Antibody Fv variants against a DUF3277 family protein

The starting design was an antibody Fv that sat across several loops and a helix of its target, a DUF3277 family protein, using both its heavy chain (HC) and light chain (LC). All structures and outcomes here were computed predictions, unverified by measurement.

Target: MARGSVHVYSFKNVICAIGSHMPSGFAADNCITITEQGDGITDEAGADGEVVVSNSDDPRYEVKMNFKYGSKTNAVLRKYYNLQKQSTGGYFFPLMIRDLGDNPQFTASKAWVSKPAPIVYGAKGGDQEWTIRCVGEFAPE

Starting design: VH: QITLKESGPTLVKPTQTLTLTCTFSGFSQDDDDVADSWIRQPPGKALEWLALIQHEGNNMNNPSLKSRLTVTKDTSKNQVVLTMTNMDPVDTATYYCARGDYSIGFEYWGQGTLVTVSS VL: DIQMTQSPSSLSTSVGDRVTITCRASQGIHDELAWYQQKPGKAPKLLIYEASTLHSGVASRFSGSGSGTDFTFTISSLQPEDVATYFCQQRWTLPLTFGQGTKLEIK

Co-folded model of the target and the binder:
Amino acid sequence: MARGSVHVYSFKNVICAIGSHMPSGFAADNCITITEQGDGITDEAGADGEVVVSNSDDPRYEVKMNFKYGSKTNAVLRKYYNLQKQSTGGYFFPLMIRDLGDNPQFTASKAWVSKPAPIVYGAKGGDQEWTIRCVGEFAPE
Amino acid sequence: QITLKESGPTLVKPTQTLTLTCTFSGFSQDDDDVADSWIRQPPGKALEWLALIQHEGNNMNNPSLKSRLTVTKDTSKNQVVLTMTNMDPVDTATYYCARGDYSIGFEYWGQGTLVTVSS
Amino acid sequence: DIQMTQSPSSLSTSVGDRVTITCRASQGIHDELAWYQQKPGKAPKLLIYEASTLHSGVASRFSGSGSGTDFTFTISSLQPEDVATYFCQQRWTLPLTFGQGTKLEIK
């Protein structure tokens, strides 16, 4: 299982579930990117001049998704974002992403929208980028 | 107006493969957002969701049956096809196809077809 | 998987009575619940979605309420044509799951 890497998915090769919703209307380019959150391996000087090596074991991921302006998935994610803003204890949805190619399946029991796509009034906007953070894992090979 | 109709055999023997076809009439031209499901109901029992397909190659099967199910969709023929392997008498049920938006649920159902699995 | 448990399993009552059916989810599903009516030999018919929203063309005597794990379906004044089995369904996560149903009869 690859950790610390960036996984990129084409809409033609991806199966995705946001809760019970299977997204549609992905943008034409690479439509889903999963990036491990954490600094990786770091080092720092100790008080006596020794080097201290530490690993981040942060289980969180950033998932970016891109949809065409008219995709119904934008409405689904907007609903969840609005529910998150109303909740004092957090609002989480499950997330599953499976590549029909070589990438391992990704699952998260707790995901949330961290950066919503911009709202454009009065005219069609361009592609809509949603940033999702989650606690998740890639399946073993 | 959208209508759905299931077709296929009504009697299969244990271990055989079932193939059912759902044919749509009164179709929408919005292909990207249309999702279709297969659902079954054993006599006197709860409904069980089997699978969903949005467009060709994009489907999810119920994990409890995943290795037995194949679902395909051909929008040029207005058809969704369910294939279910290794049929057993416990799979005796009425099989429905259904269409529905995420936000609403299953608005459109076929009439259903009873499939009996027996020797 | 999210299990949906309905109560009661059957109910017999009189025309004009108020009917209440409950549905409990094994975990929180917010408002992502639908109610269906199924008459014998027929496909289910969608009545209510998002817990409380009446589907187009459905009589106003039907209503739903609840959020989280506990949901209620109500018929304000039972009519003869309401004899059917009623099912809840969670639509929060896959696999989609249904309650076992409540069979409603008239005395």

Binder residues are marked HC or LC and numbered sequentially along each chain; unmarked residues are the target's. HC L52, HC Q54 and HC M60 gathered around M22, while the backbones of LC R91 and LC W92 hydrogen-bonded to S20. LC W92 also lay against Y80 and the stretch from Y91 to P94. Acidic binder residues paired with K72 and K79. Each design was made from, and compared with, the best one so far, called the parent.

HC D32->T with HC M60->W was a large predicted loss for binding. In the parent, the HC D32 backbone bonded to S24, and HC M60 rested on M22 and M96. The variant could not be placed reliably. Tryptophan may have been too bulky for a site occupied by flexible methionine, but neither mutation was tested alone.

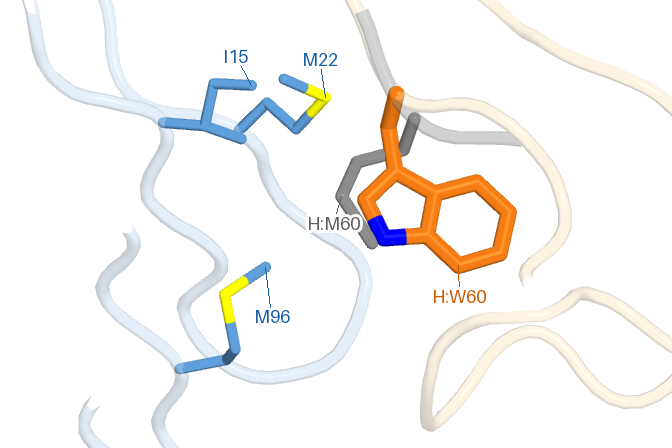
HC M60->W beside I15, M22 and M96, with the old side chain gray, the new one orange and target residues blue. Each close-up shows one of several predicted models, with close polar atoms joined by dashes; a bond that most other predictions lack is treated as absent in the text.

The predicted verdict on LC H30->Y with LC W92->F was improved binding. LC Y30 stayed against Y91 and added a hydrogen bond to the backbone of target F92. The smaller LC F92 gave up target Y80, Y91 and F92 but held S20, F93 and P94, and LC E32 gained a bond to Y91. The new polar contacts may have outweighed the lost packing. This design became the parent.

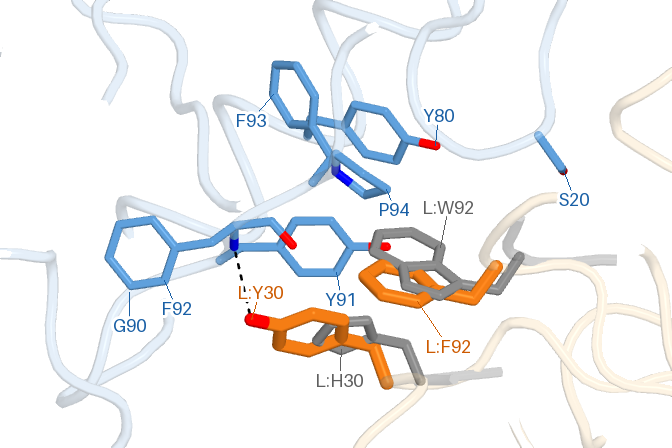
LC W92->F and LC H30->Y with S20, Y80 and G90 through P94.

Carrying HC A35->Q and LC F92->Y, the binder was predicted to hold the target more strongly than the parent did. HC Q35 just reached S20, H21 and M22, where alanine had made no lasting contact. LC Y92 retained the ring packing and added a bond to the target F92 backbone, presumably through its hydroxyl. HC D31 also gained a salt bridge to K72. Either mutation could have helped, and both were carried forward.

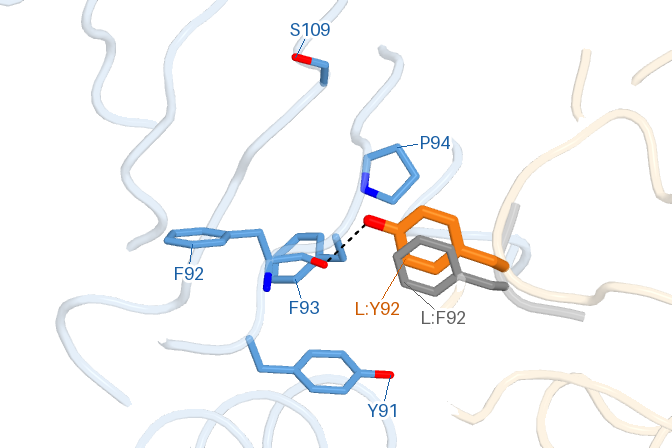
LC F92->Y with Y91 through P94 and S109.

For LC E50->G with LC Y92->F, computed binding was about the same as the parent's. Glycine lost the K79 salt bridge, and phenylalanine lost the bond to target F92. HC D31 and HC D33 also lost contacts, while HC E56 picked up S24 and G25, possibly compensating. The parent was retained.

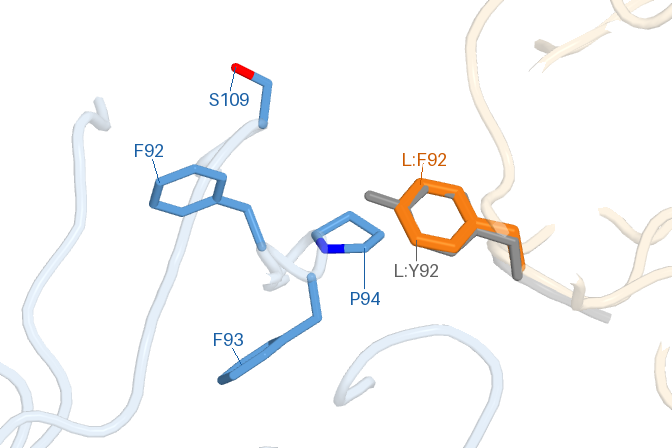
LC Y92->F with target F92, F93, P94 and S109.

Once LC L94->E and LC L96->M were in the sequence, expected affinity was much lower. LC L94 had covered S20 and M22, and LC L96 had grazed S20. No dependable binding arrangement emerged. A charge beside nonpolar M22 was a plausible cause, though the methionine mutation could have contributed.

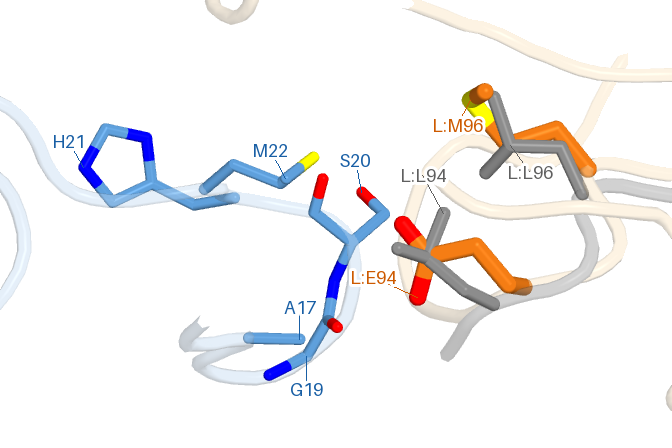
LC L94->E and LC L96->M with A17 and G19 through M22.

HC N59->K with LC Y92->W was a predicted loss for binding. HC K59 only brushed I15 and M22, as asparagine had. LC W92 kept S20, F93 and P94 but lacked the bond to target F92. Despite gains at HC E56 and HC N58, HC M60 left M96 and LC E32 lost its bond to Y91, so the larger ring may have unsettled the fit.

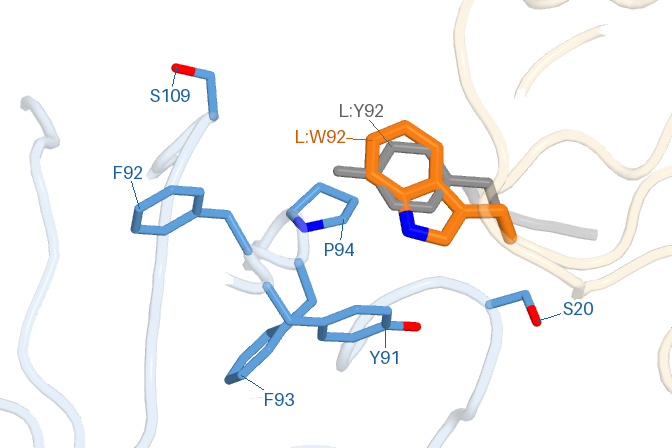
LC Y92->W with S20, Y91 through P94 and S109.

The modelled verdict on LC Y30->P was sharply reduced binding. Proline still touched Y91 but could not bond to the target F92 backbone, and HC D33 lost its bond to K72. This single mutation suggested that tyrosine's reach and hydroxyl mattered, although proline may also have strained the loop.

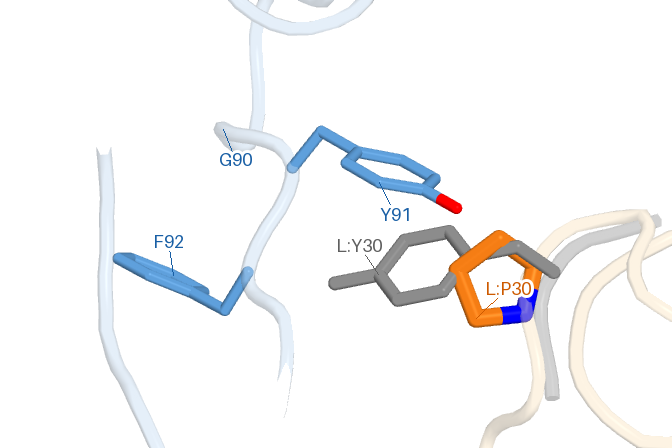
LC Y30->P with target G90, Y91 and F92.

With LC Y92->M, the predicted interaction was weaker than the parent's. Methionine preserved the S20 backbone bond and the contact with F93, but lost P94 and the bond to target F92. A flat ring probably suited the F93 and P94 surface better than a flexible chain, since aromatic rings stack well on proline.

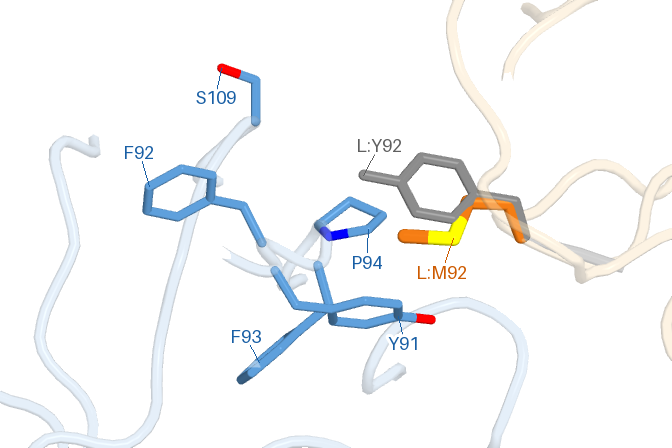
LC Y92->M with Y91 through P94 and S109.

For HC H55->G with HC Y102->F, the computed call was weakened binding. Glycine gave up a faint contact with S24, while HC F102 stayed on H21 and V76 and added Y80. Elsewhere, K72 lost its bond to HC D33 and its salt bridge to HC D101. These indirect losses may have mattered, as the local contacts explained little.

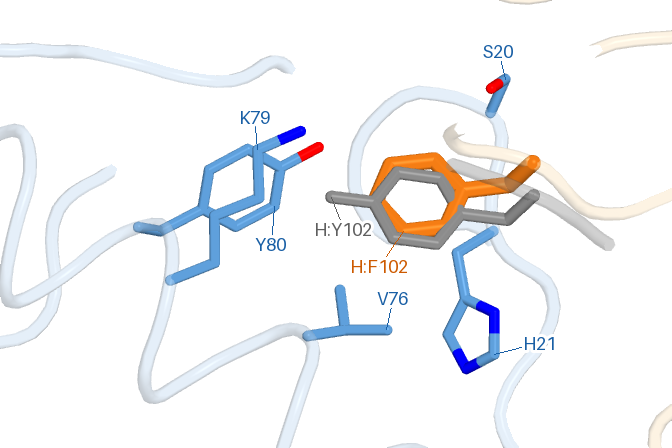
HC Y102->F with S20, H21, V76, K79 and Y80.

Once HC Q54->M and LC Y92->M were introduced, predicted affinity was lower. HC M54 touched A17 and M22 but lacked the amide that had bonded to the M22 backbone. The binder adopted a different pose, with LC M92 against K79, Y80 and L83 instead of F93 and P94. Removing polar anchors from both chains may have let it shift.

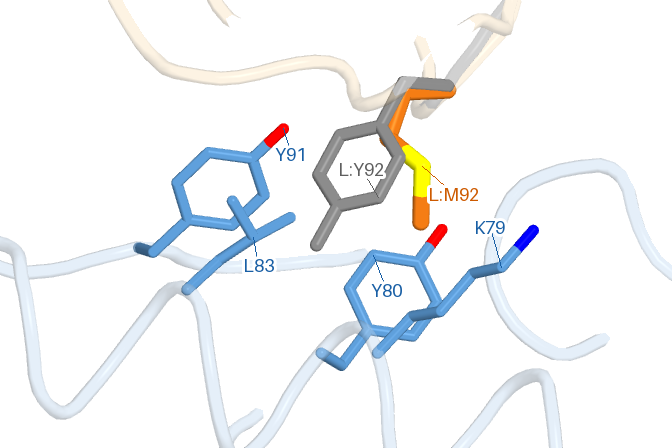
LC Y92->M with K79, Y80, L83 and Y91, the old binder laid onto the new pose.

LC Y30->T with LC R91->F was a large loss for modelled binding. LC Y30 had engaged Y91 and F92, and the LC R91 backbone had bonded to S20. The variant's placement was too uncertain to assign contacts. Threonine was probably too short to replace tyrosine, and losing arginine may have altered its loop.

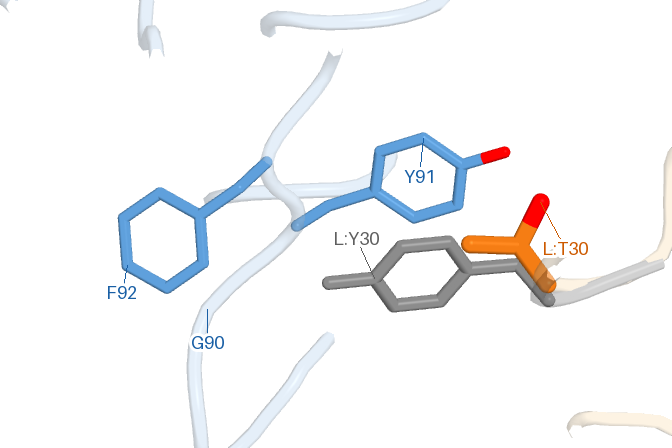
LC Y30->T with target G90, Y91 and F92, the variant laid onto the parent's pose.

The predicted verdict on LC E50->F with LC L94->V was reduced binding. LC F50 lay against K79 in place of the salt bridge, and the shorter LC V94 kept S20 but no longer reached M22. K72 also lost its bonds to HC D31 and HC D33. An earlier design had tolerated losing the same K79 salt bridge, so the bulky ring or the thinner cover over M22 may have mattered more.

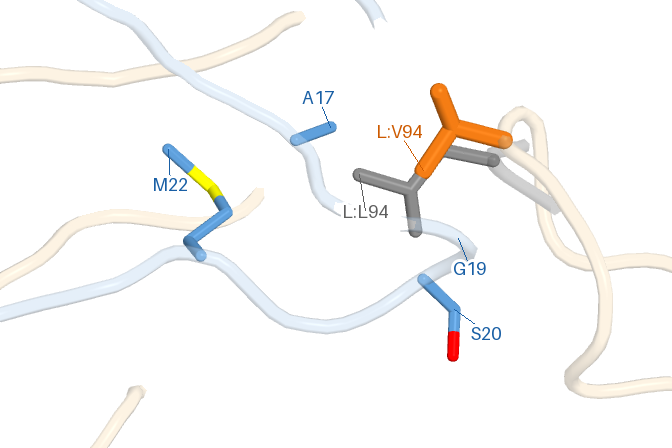
LC L94->V with A17, G19, S20 and M22.

Carrying LC Y30->W and LC R91->L, the binder was expected to hold the target far more weakly than the parent did. The parent's contacts with target Y91, F92 and S20 were at stake, and no trustworthy pose emerged. Tryptophan was aromatic but lacked tyrosine's hydroxyl. Its effect could not be separated from that of replacing arginine in the same design.

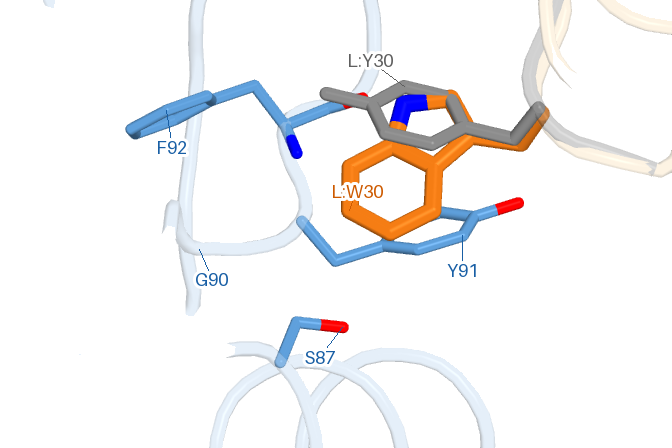
LC Y30->W with target S87, G90, Y91 and F92, the variant laid onto the parent's pose.

For HC D33->G, the computed call was improved binding. Aspartate had bonded to S24 and the K72 backbone, whereas glycine only skimmed K72. However, HC D32 took over the backbone bond and settled against S71, and HC D31 leaned on K72. Glycine may have freed the loop to seat these neighbours better, outweighing the loss of the HC D101 salt bridge and of LC L94's contact with M22. This design became the parent.

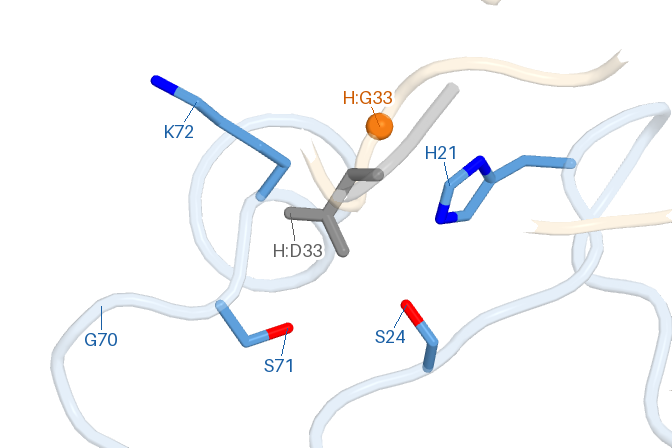
HC D33->G with H21, S24, G70, S71 and K72.

Once HC Y102->F and LC R91->D were in the sequence, predicted affinity was much lower. The pose changed: HC F102 left H21 and V76 for K79, L83 and Y91, and the LC D91 backbone bonded to K79 instead of S20. Reversing the charge may have drawn that loop toward the lysine, though neither mutation was tested alone.

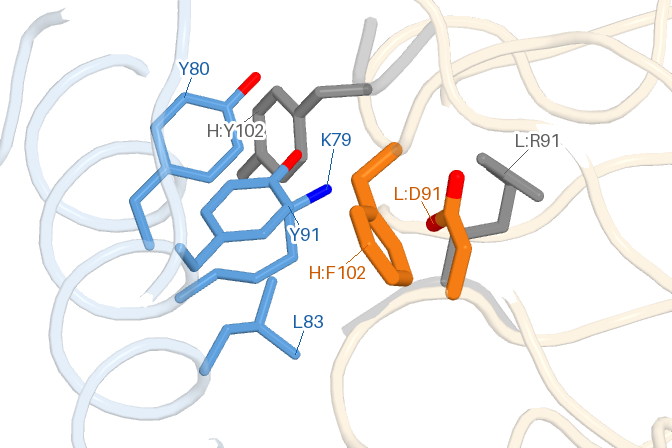
HC Y102->F and LC R91->D with target K79, Y80, L83 and Y91, the old binder laid onto the new pose.

The best design overall carried HC D33->G, HC A35->Q, LC H30->Y and LC W92->Y. It was predicted to bind far better than the start, with a confidently modelled interface.

Final design: VH: QITLKESGPTLVKPTQTLTLTCTFSGFSQDDDGVQDSWIRQPPGKALEWLALIQHEGNNMNNPSLKSRLTVTKDTSKNQVVLTMTNMDPVDTATYYCARGDYSIGFEYWGQGTLVTVSS VL: DIQMTQSPSSLSTSVGDRVTITCRASQGIYDELAWYQQKPGKAPKLLIYEASTLHSGVASRFSGSGSGTDFTFTISSLQPEDVATYFCQQRYTLPLTFGQGTKLEIK

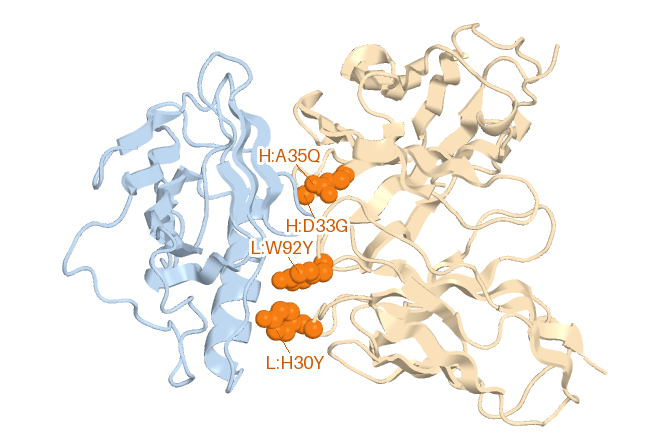
The final complex, with the target pale blue, the binder pale orange and the side chains that differ from the start as orange spheres.

The predictions favored tyrosines at LC 30 and LC 92, which laid rings against target Y91, F93 and P94 and bonded to the target F92 backbone. Phenylalanine also served at LC 92, while designs with tryptophan or methionine there fared worse. Around S20 and M22, they favored nonpolar HC L52, HC M60 and LC L94, with the amides of HC Q35 and HC Q54 bonding to the target backbone. Near K72, they preferred glycine at HC 33 beside aspartates at HC 31 and HC 32, and HC Y102 stayed on H21 and V76. They argued most directly against proline at LC 30. Replacing LC R91, putting a charge at LC 94 or enlarging HC M60 also went with large predicted losses, though always alongside a second mutation.